The target was a putative snRNP Sm-like protein, a member of a family known for forming rings that bind RNA.

Target sequence: MDQARPLDALNRGRDKRVIIDLKNSKQFIGTLKAFDIHINTVLEDAEERVDGEAKRKLGTVFIRGDTIVSISLEK

The starting binder was a 121-residue nanobody: QVQLQESGGGLVQPGSSLRLSCAASGFTFSSYMMAWVRQAPGKGPEWVSSISDDGRRKWYATSVKGRFSISRDNPSKTLYLQMNSLRPEDSAVYYCARIKRDGDVGYLDYRGQGTQVTVSS

Co-folded model of the target and the binder:
Amino acid sequence: MDQARPLDALNRGRDKRVIIDLKNSKQFIGTLKAFDIHINTVLEDAEERVDGEAKRKLGTVFIRGDTIVSISLEK
Amino acid sequence: QVQLQESGGGLVQPGSSLRLSCAASGFTFSSYMMAWVRQAPGKGPEWVSSISDDGRRKWYATSVKGRFSISRDNPSKTLYLQMNSLRPEDSAVYYCARIKRDGDVGYLDYRGQGTQVTVSS
């Protein structure tokens, strides 16, 4: 039986590298460690990118769900 | 100046419990999210848990969820980590860390000196 709910689908990305696009055009790439029902997320080994270029490495970051446009797996 | 001082570590057997404390000073503790991070020898830092400034929201790494409980007492400026059902893989130096907001994100800007937790059979 298929137990794929929206949060279950996101759970399958846990501990994998993800790309998070924010409303302000910033992008964060990191390991998805946690999220809640509001899509607040914790990334580990995170890197901030602006205009496609790496700006800084941040380690562990917390991102508010209301600022997120999309979350995708890094290839 | 920001200071974070962890305590409560020790050498315990598997299945034991420990409670870590972190005393904070030099900043308005109740205005910051806080985190616990751990680091085992020869490994990179691993995020363990975070807690919101008012203590109402809590996040856990999958490896500790259901066994660890983060809490804070804002009047006493103290962060806690209750660790139950400890396993050898939980052995690490545990650091208390402050989360600084920078626009849409928060990142760890200060950590203490750490407290050693060793779980051995």
């Amino acid at each position: 039986m298929d137990q794929a709910r929206p949060l279950d689908a996101l759970n399958r990305g846990r501990d994998k590298r993800v790309i998070i696009d924010l409303k302000n055009s910033k992008q964060f790439i990191g390991t998805l460690k946690a999220f809640d029902i509001h899509i607040n997320t914790v990334l580990e080994d995170a890197e901030e990118r602006v205009d496609g270029e790496a700006k800084r490495k941040l380690g562990t970051v917390f991102i508010r769900g209301d600022t997120i446009v999309s979350i995708s797996l890094e290839k | 100046q920001v200071q974070l001082q962890e305590s409560g570590g020790g050498l315990v057997q598997p299945g034991s419990s420990l409670r870590l404390s972190c005393a904070a000073s030099g900043f308005t503790f109740s205005s910051y999210m806080m985190a616990w991070v751990r680091q085992a020898p020869g490994k990179g830092p691993e995020w363990v848990s975070s807690i919101s400034d008012d203590g109402r929201r809590k996040w856990y790494a999958t490896s500790v969820k259901g066994r660890f409980s983060i809490s804070r007492d804002n009047p006493s400026k103290t962060l806690y980590l209750q660790m139950n059902s400890l396993r050898p893989e939980d052995s690490a130096v545990y650091y208390c860390a402050r989360i600084k907001r920078d626009g849409d994100v928060g990142y760890l800007d200060y950590r203490g000196q750490g407290t050693q937790v060793t779980v051995s059979s």

Residues are numbered sequentially along each chain, not by an antibody scheme. The site lay mainly on the target's β-strands, around Phe62, with Asn24, His38, Thr60 and Arg64 in loops. Binder Gly106, in CDR3, formed a backbone-to-backbone hydrogen bond with target Phe62, against which binder Met33 and Trp59 also packed. The binder's framework Trp47 lay across target Lys33, Ala34, Val42, Glu44 and Thr60.

All structures and outcomes here were computed, and none was tested by experiment. Each mutant was compared with its parent, the best design up to that point.

## Mutant 1: M33Y and L108F

M33Y with L108F left the binder's predicted hold on the target looser than the parent's. Met33 in CDR1 had rested on target Phe62, and Leu108 in CDR3 on target Thr60. The mutant could not be placed reliably. The larger rings may have crowded the interface, but neither swap could be blamed alone.

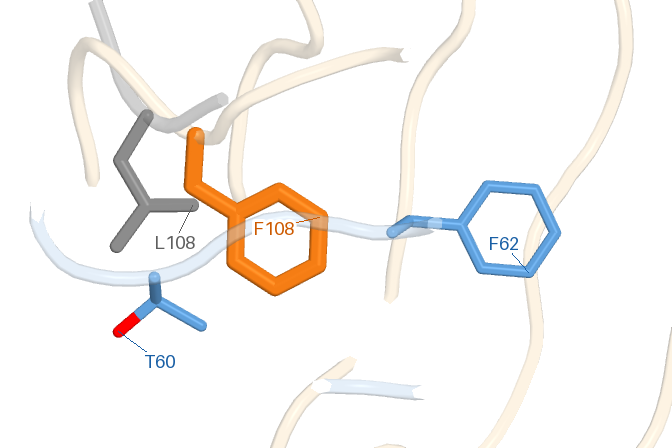
The L108F swap is shown with the old side chain in gray, the new one in orange, and target Thr60 and Phe62 in blue. Each close-up shows one of several predicted models, with close polar atoms joined by dashes; the text counts only contacts that most of the models share.

## Mutant 2: D104L and V105E

With D104L and V105E in CDR3, binding was expected to fall sharply. Asp104 had hydrogen-bonded to target Asn24 and touched Thr67, while Val105 had sat against target Phe28 and Ile63. No dependable complex emerged. A carboxylate would plausibly be costly on that hydrophobic patch, and leucine could not supply the side-chain hydrogen bond.

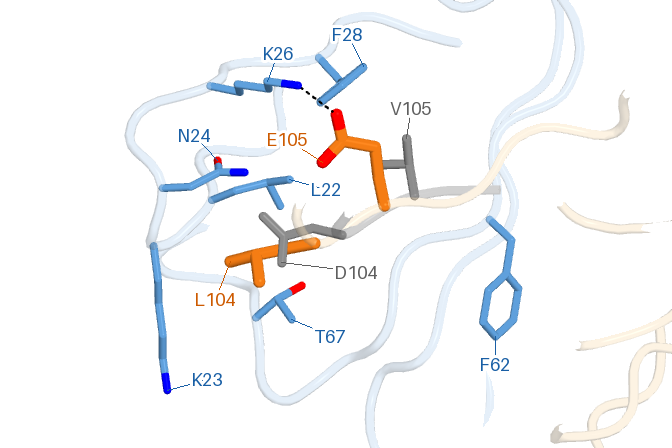
D104L and V105E are shown near target Asn24, Phe28 and Thr67.

## Mutant 3: D102M and D104K

Against the parent, D102M with D104K was predicted to make a far poorer binder. The swaps removed the CDR3 carboxylates that had formed a salt bridge to target Arg56 and a hydrogen bond to Asn24, respectively. The new arrangement was uncertain, though a more positive loop may have suited the nearby target arginines badly.

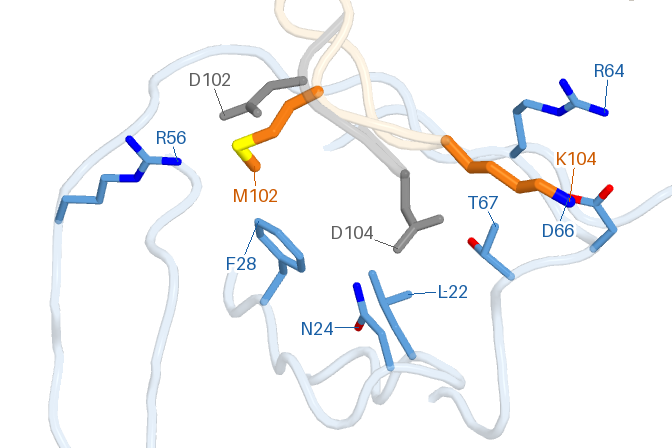
D102M and D104K are shown with target Asn24, Arg56, Arg64 and Thr67.

## Mutant 4: D104Y

D104Y left the modelled hold about as it was. Tyrosine gave up the hydrogen bond to target Asn24 but lay against Leu22, Lys23, Asn24 and Thr67, and binder Tyr107 gained contact with target Leu58. Broader packing apparently offset the lost bond. The parent was retained.

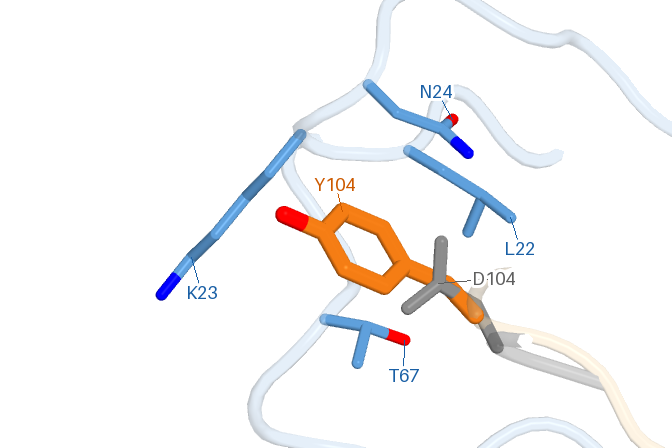
D104Y is shown beside target Leu22, Lys23, Asn24 and Thr67.

## Mutant 5: M33L and R57K

Once M33L and R57K were introduced, binding was expected to decrease. Met33 had contacted target Phe62, whereas Arg57 in CDR2 had only grazed target Asp36, His38 and Asn40. Both swaps were conservative, yet the mutant had no trustworthy placement, so contacts could not explain the loss.

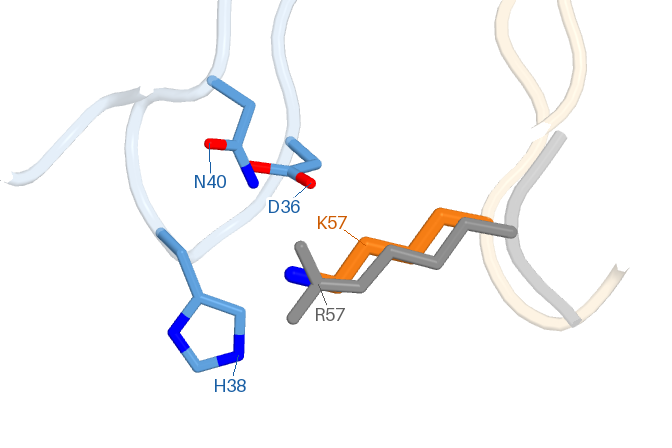
R57K is shown near target Asp36, His38 and Asn40.

## Mutant 6: Y107D and L108F

Y107D with L108F was predicted to give a much poorer binder. In the parent's CDR3, Tyr107 had skimmed target Leu58, Thr60 and Val61, and Leu108 had leaned on Thr60. The new contacts could not be assigned. A charge beside this largely nonpolar stretch was a possible cause, although it was not tested alone.

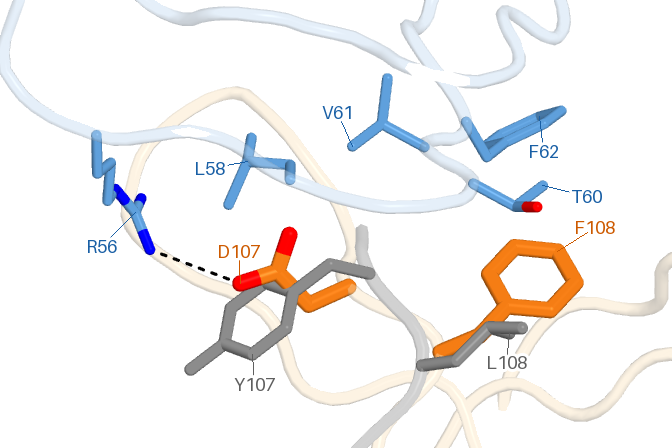
Y107D and L108F are shown along target Leu58, Thr60, Val61 and Phe62.

## Mutant 7: D104I

D104I loosened the predicted hold. Isoleucine could not reproduce the aspartate's hydrogen bond to target Asn24, and the binder's position became uncertain. Since tyrosine had been tolerated without that bond, the β-branched isoleucine perhaps lacked the shape to compensate through packing.

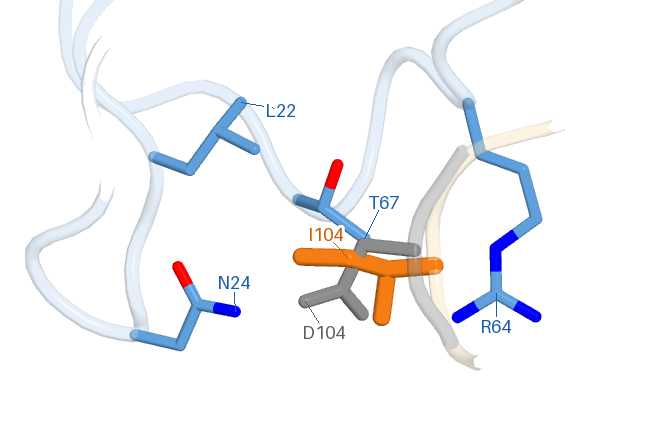
D104I is shown among target Leu22, Asn24, Arg64 and Thr67.

## Mutant 8: M33V

With M33V, binding was expected to drop steeply. The long, flexible methionine had reached target Phe62, while the valine mutant yielded no convincing complex. A short, branched side chain may have fitted poorly between the binder's loops and that ring. The starting design remained the parent.

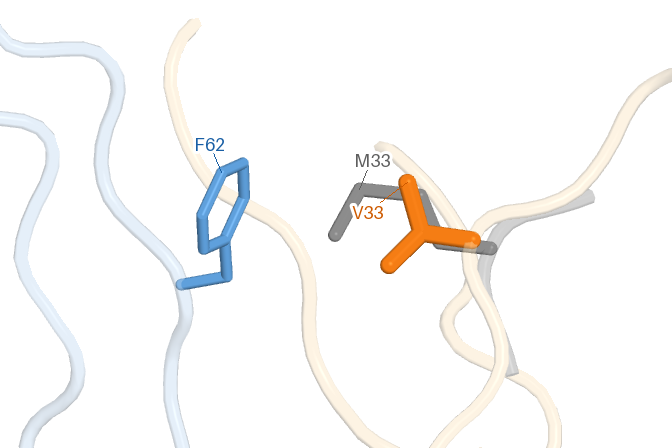
M33V is shown opposite target Phe62.

## Mutant 9: W59Q

Against the parent, W59Q was predicted to make a better binder. Trp59 in CDR2 had packed against target Phe62, whereas glutamine hydrogen-bonded to the backbone of target Asn40. Binder Leu108 shifted from target Thr60 to Phe62, and binder Met33 lost its contact with that ring. A slim amide seemingly suited the available backbone better than a bulky indole did. This mutant became the parent.

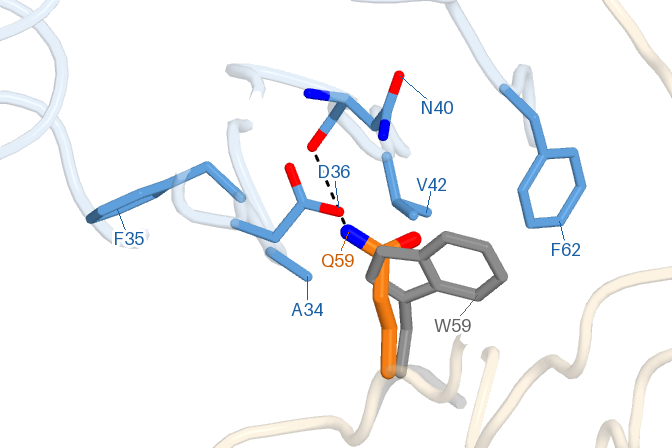
W59Q is shown with target Asp36, Asn40, Val42 and Phe62.

## Mutant 10: R101F

R101F tightened the computed hold. Arg101 in CDR3 had put a positive charge against target Arg64. Phenylalanine kept contact with Arg64 and added Phe62, probably both relieving repulsion and improving packing. Binder Asp104 also exchanged its hydrogen bond to target Asn24 for a backbone-to-backbone bond with Arg64. The swap was carried forward.

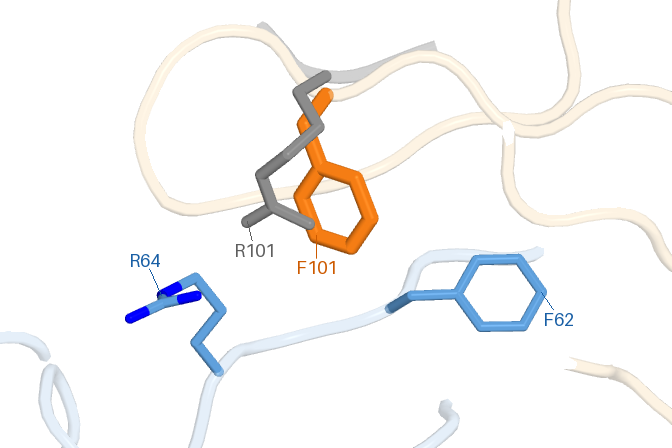
R101F is shown beside target Phe62 and Arg64.

## Mutant 11: Y107T and L108Y

Once Y107T and L108Y were added, binding was expected to increase. Tyr107 had by now settled on target Leu58 and Val61, which threonine only brushed. Tyr108 covered target Thr60 and Phe62, as leucine had in this parent. Binder Met33 regained target Phe62 and binder Arg57 met target His38, while binder Val105 lost target Ile63. The gain may have come from a resettling of the interface, and could be credited to neither swap alone. Both were kept.

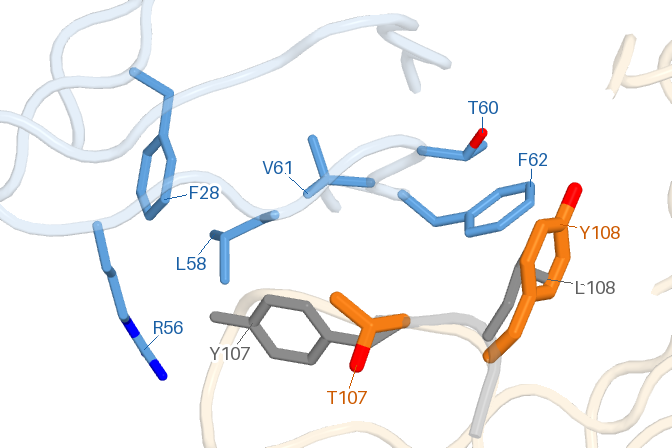
Y107T and L108Y are shown along target Leu58, Thr60, Val61 and Phe62.

## Mutant 12: F101N

F101N was predicted to leave a poorer binder than the new parent. Phenylalanine had lain against target Phe62 and Arg64, but asparagine found no lasting partner. Because both side chains are neutral, this suggested that the ring's packing mattered beyond the removal of a repelling charge.

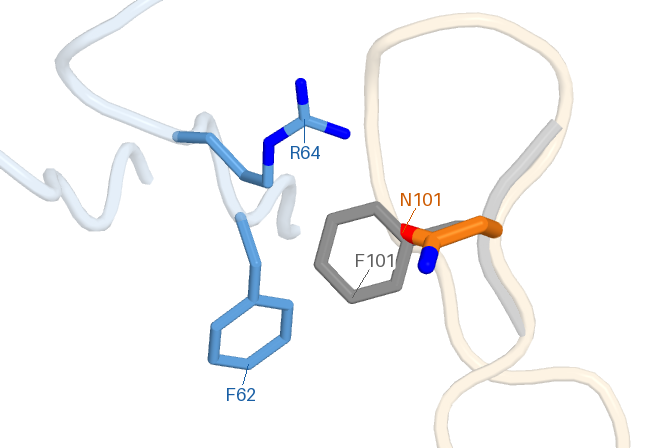
F101N is shown near target Phe62 and Arg64.

## Mutant 13: V105L and Y108D

V105L with Y108D left the predicted hold far looser. Leu105 kept the valine's contact with target Phe28 and traded Val61 for Ile63. Asp108 made no persistent contact where tyrosine had covered target Thr60 and Phe62. Replacing that cover with a small charged group seemed the likelier cause, although the swaps were not separated.

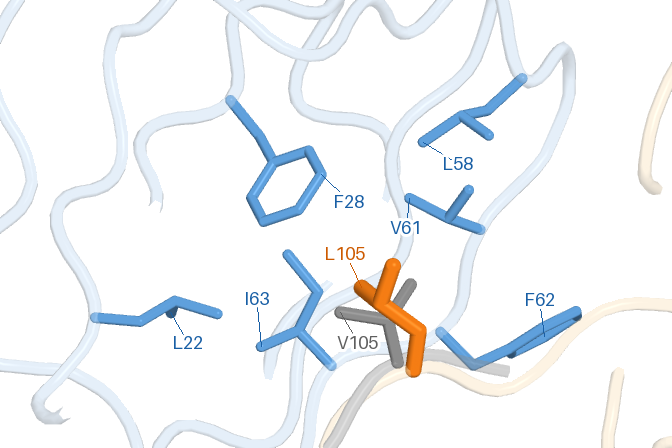
V105L is shown among target Phe28, Val61 and Ile63.

## Mutant 14: R57T

With R57T, binding was expected to stay roughly level. Arginine had rested on target His38, whereas the shorter threonine scarcely reached target Asp36. The His38 contact therefore appeared to contribute little, and the parent stayed in place.

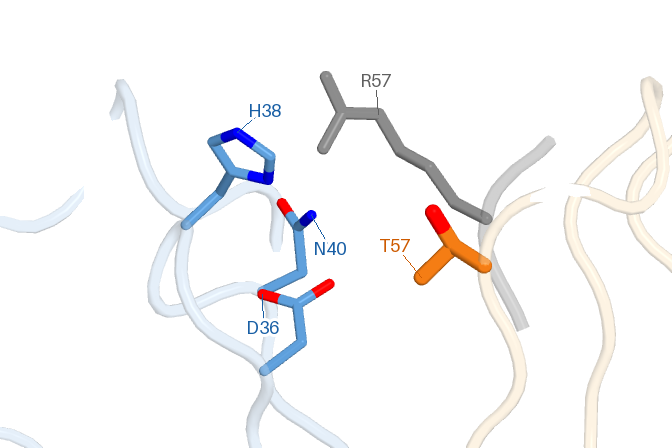
R57T is shown with target Asp36, His38 and Asn40.

## Mutant 15: Y108F

Against the parent, Y108F was predicted to give a poorer binder. Both rings packed against target Thr60 and Phe62. The comparison pointed to a role for the tyrosine hydroxyl, but the contacts did not reveal what it was.

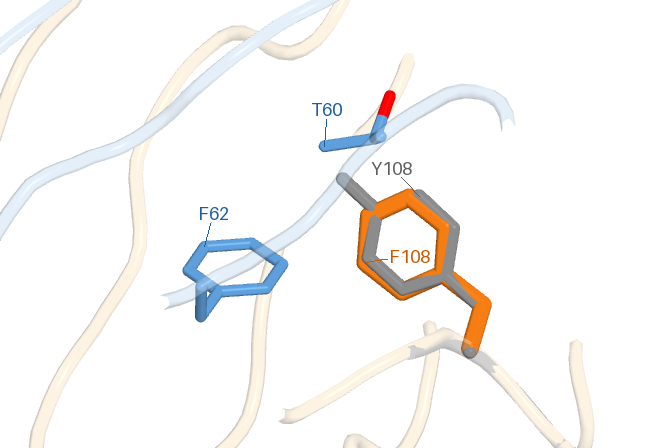
Y108F is shown against target Thr60 and Phe62.

## Mutant 16: F101Y

F101Y left the modelled hold essentially as it was. Tyrosine met target Phe62 and Arg64 just as phenylalanine had, although binder Arg57 lost touch with target His38. The shared ring seemed to be the useful feature, and Phe101 was retained.

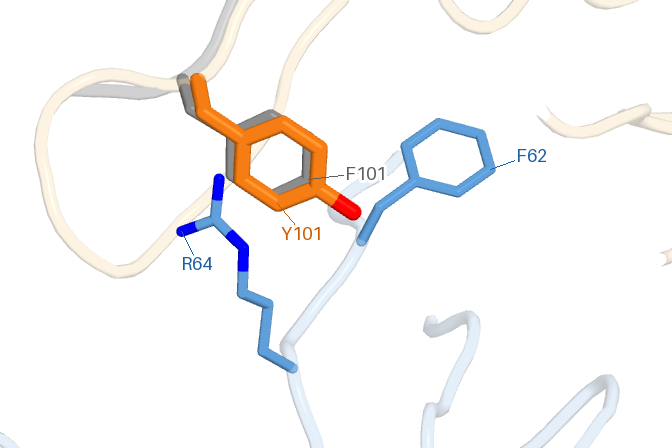
F101Y is shown next to target Phe62 and Arg64.

## Mutant 17: R57L

After R57L, binding was expected to remain near the parent's level. Leucine preserved the contact with target His38 without the charge. Together with the threonine result, this suggested a permissive position. The swap was not adopted.

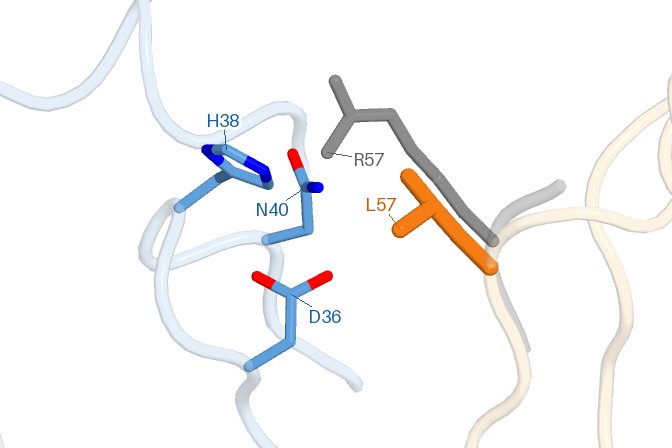
R57L is shown beside target Asp36, His38 and Asn40.

## Mutant 18: I99L and F101R

I99L with F101R was predicted to make a far poorer binder. In CDR3, Ile99 and Phe101 had both pressed on target Phe62, and Phe101 on Arg64 as well. The mutant's binding geometry was unresolved. Arginine presumably restored the repulsion with target Arg64, but the leucine's share in the loss was unknown.

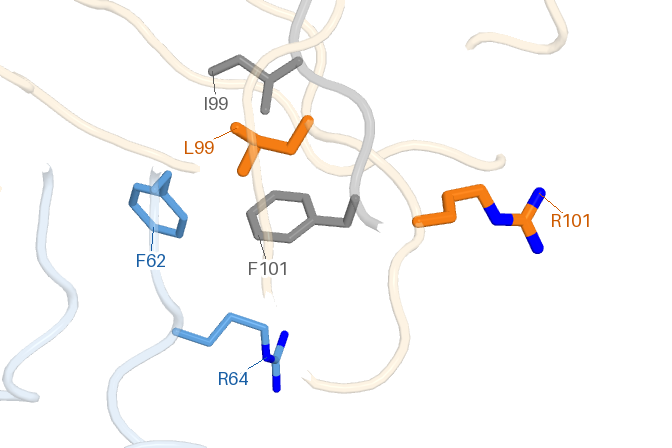
I99L and F101R are shown with target Phe62 and Arg64.

## The resulting design

The best design was mutant 11, which carried W59Q, R101F, Y107T and L108Y. It was predicted to bind far better than the starting nanobody, with moderate confidence in the modelled interface.

Final sequence: QVQLQESGGGLVQPGSSLRLSCAASGFTFSSYMMAWVRQAPGKGPEWVSSISDDGRRKQYATSVKGRFSISRDNPSKTLYLQMNSLRPEDSAVYYCARIKFDGDVGTYDYRGQGTQVTVSS

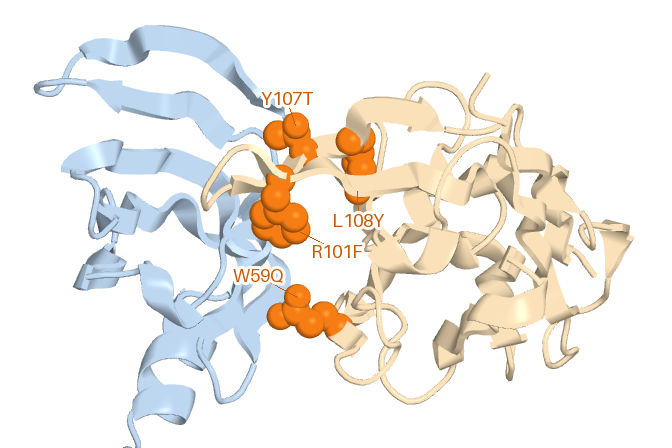
The whole final complex is shown with the target in pale blue, the binder in pale orange, and the side chains changed from the start as orange spheres.

The predictions favored a binder that surrounded target Phe62 with nonpolar and aromatic side chains, supplied by Met33, Trp47, Ile99, Phe101 and Tyr108, while Gly106 paired with its backbone. Binder position 101 did best with phenylalanine or tyrosine, position 108 preferred tyrosine to phenylalanine, and position 59 benefited from a glutamine bonded to the backbone of target Asn40. Binder Val105 provided a hydrophobic partner for target Phe28 and Val61. Position 104 accepted aspartate or tyrosine, and position 57 accepted arginine, threonine or leucine. Trp47 and Gly106 were never varied, so their importance was inferred only from contacts.

Single swaps in the binder argued against valine at 33, isoleucine at 104, and arginine or asparagine at 101. Paired swaps warned, less conclusively, against acidic residues at 105, 107 and 108, and against replacing both aspartates at 102 and 104. Overall, the predictions favored uncharged packing over the target's strands, hydrogen bonds around that patch, and no positive charge facing target Arg64.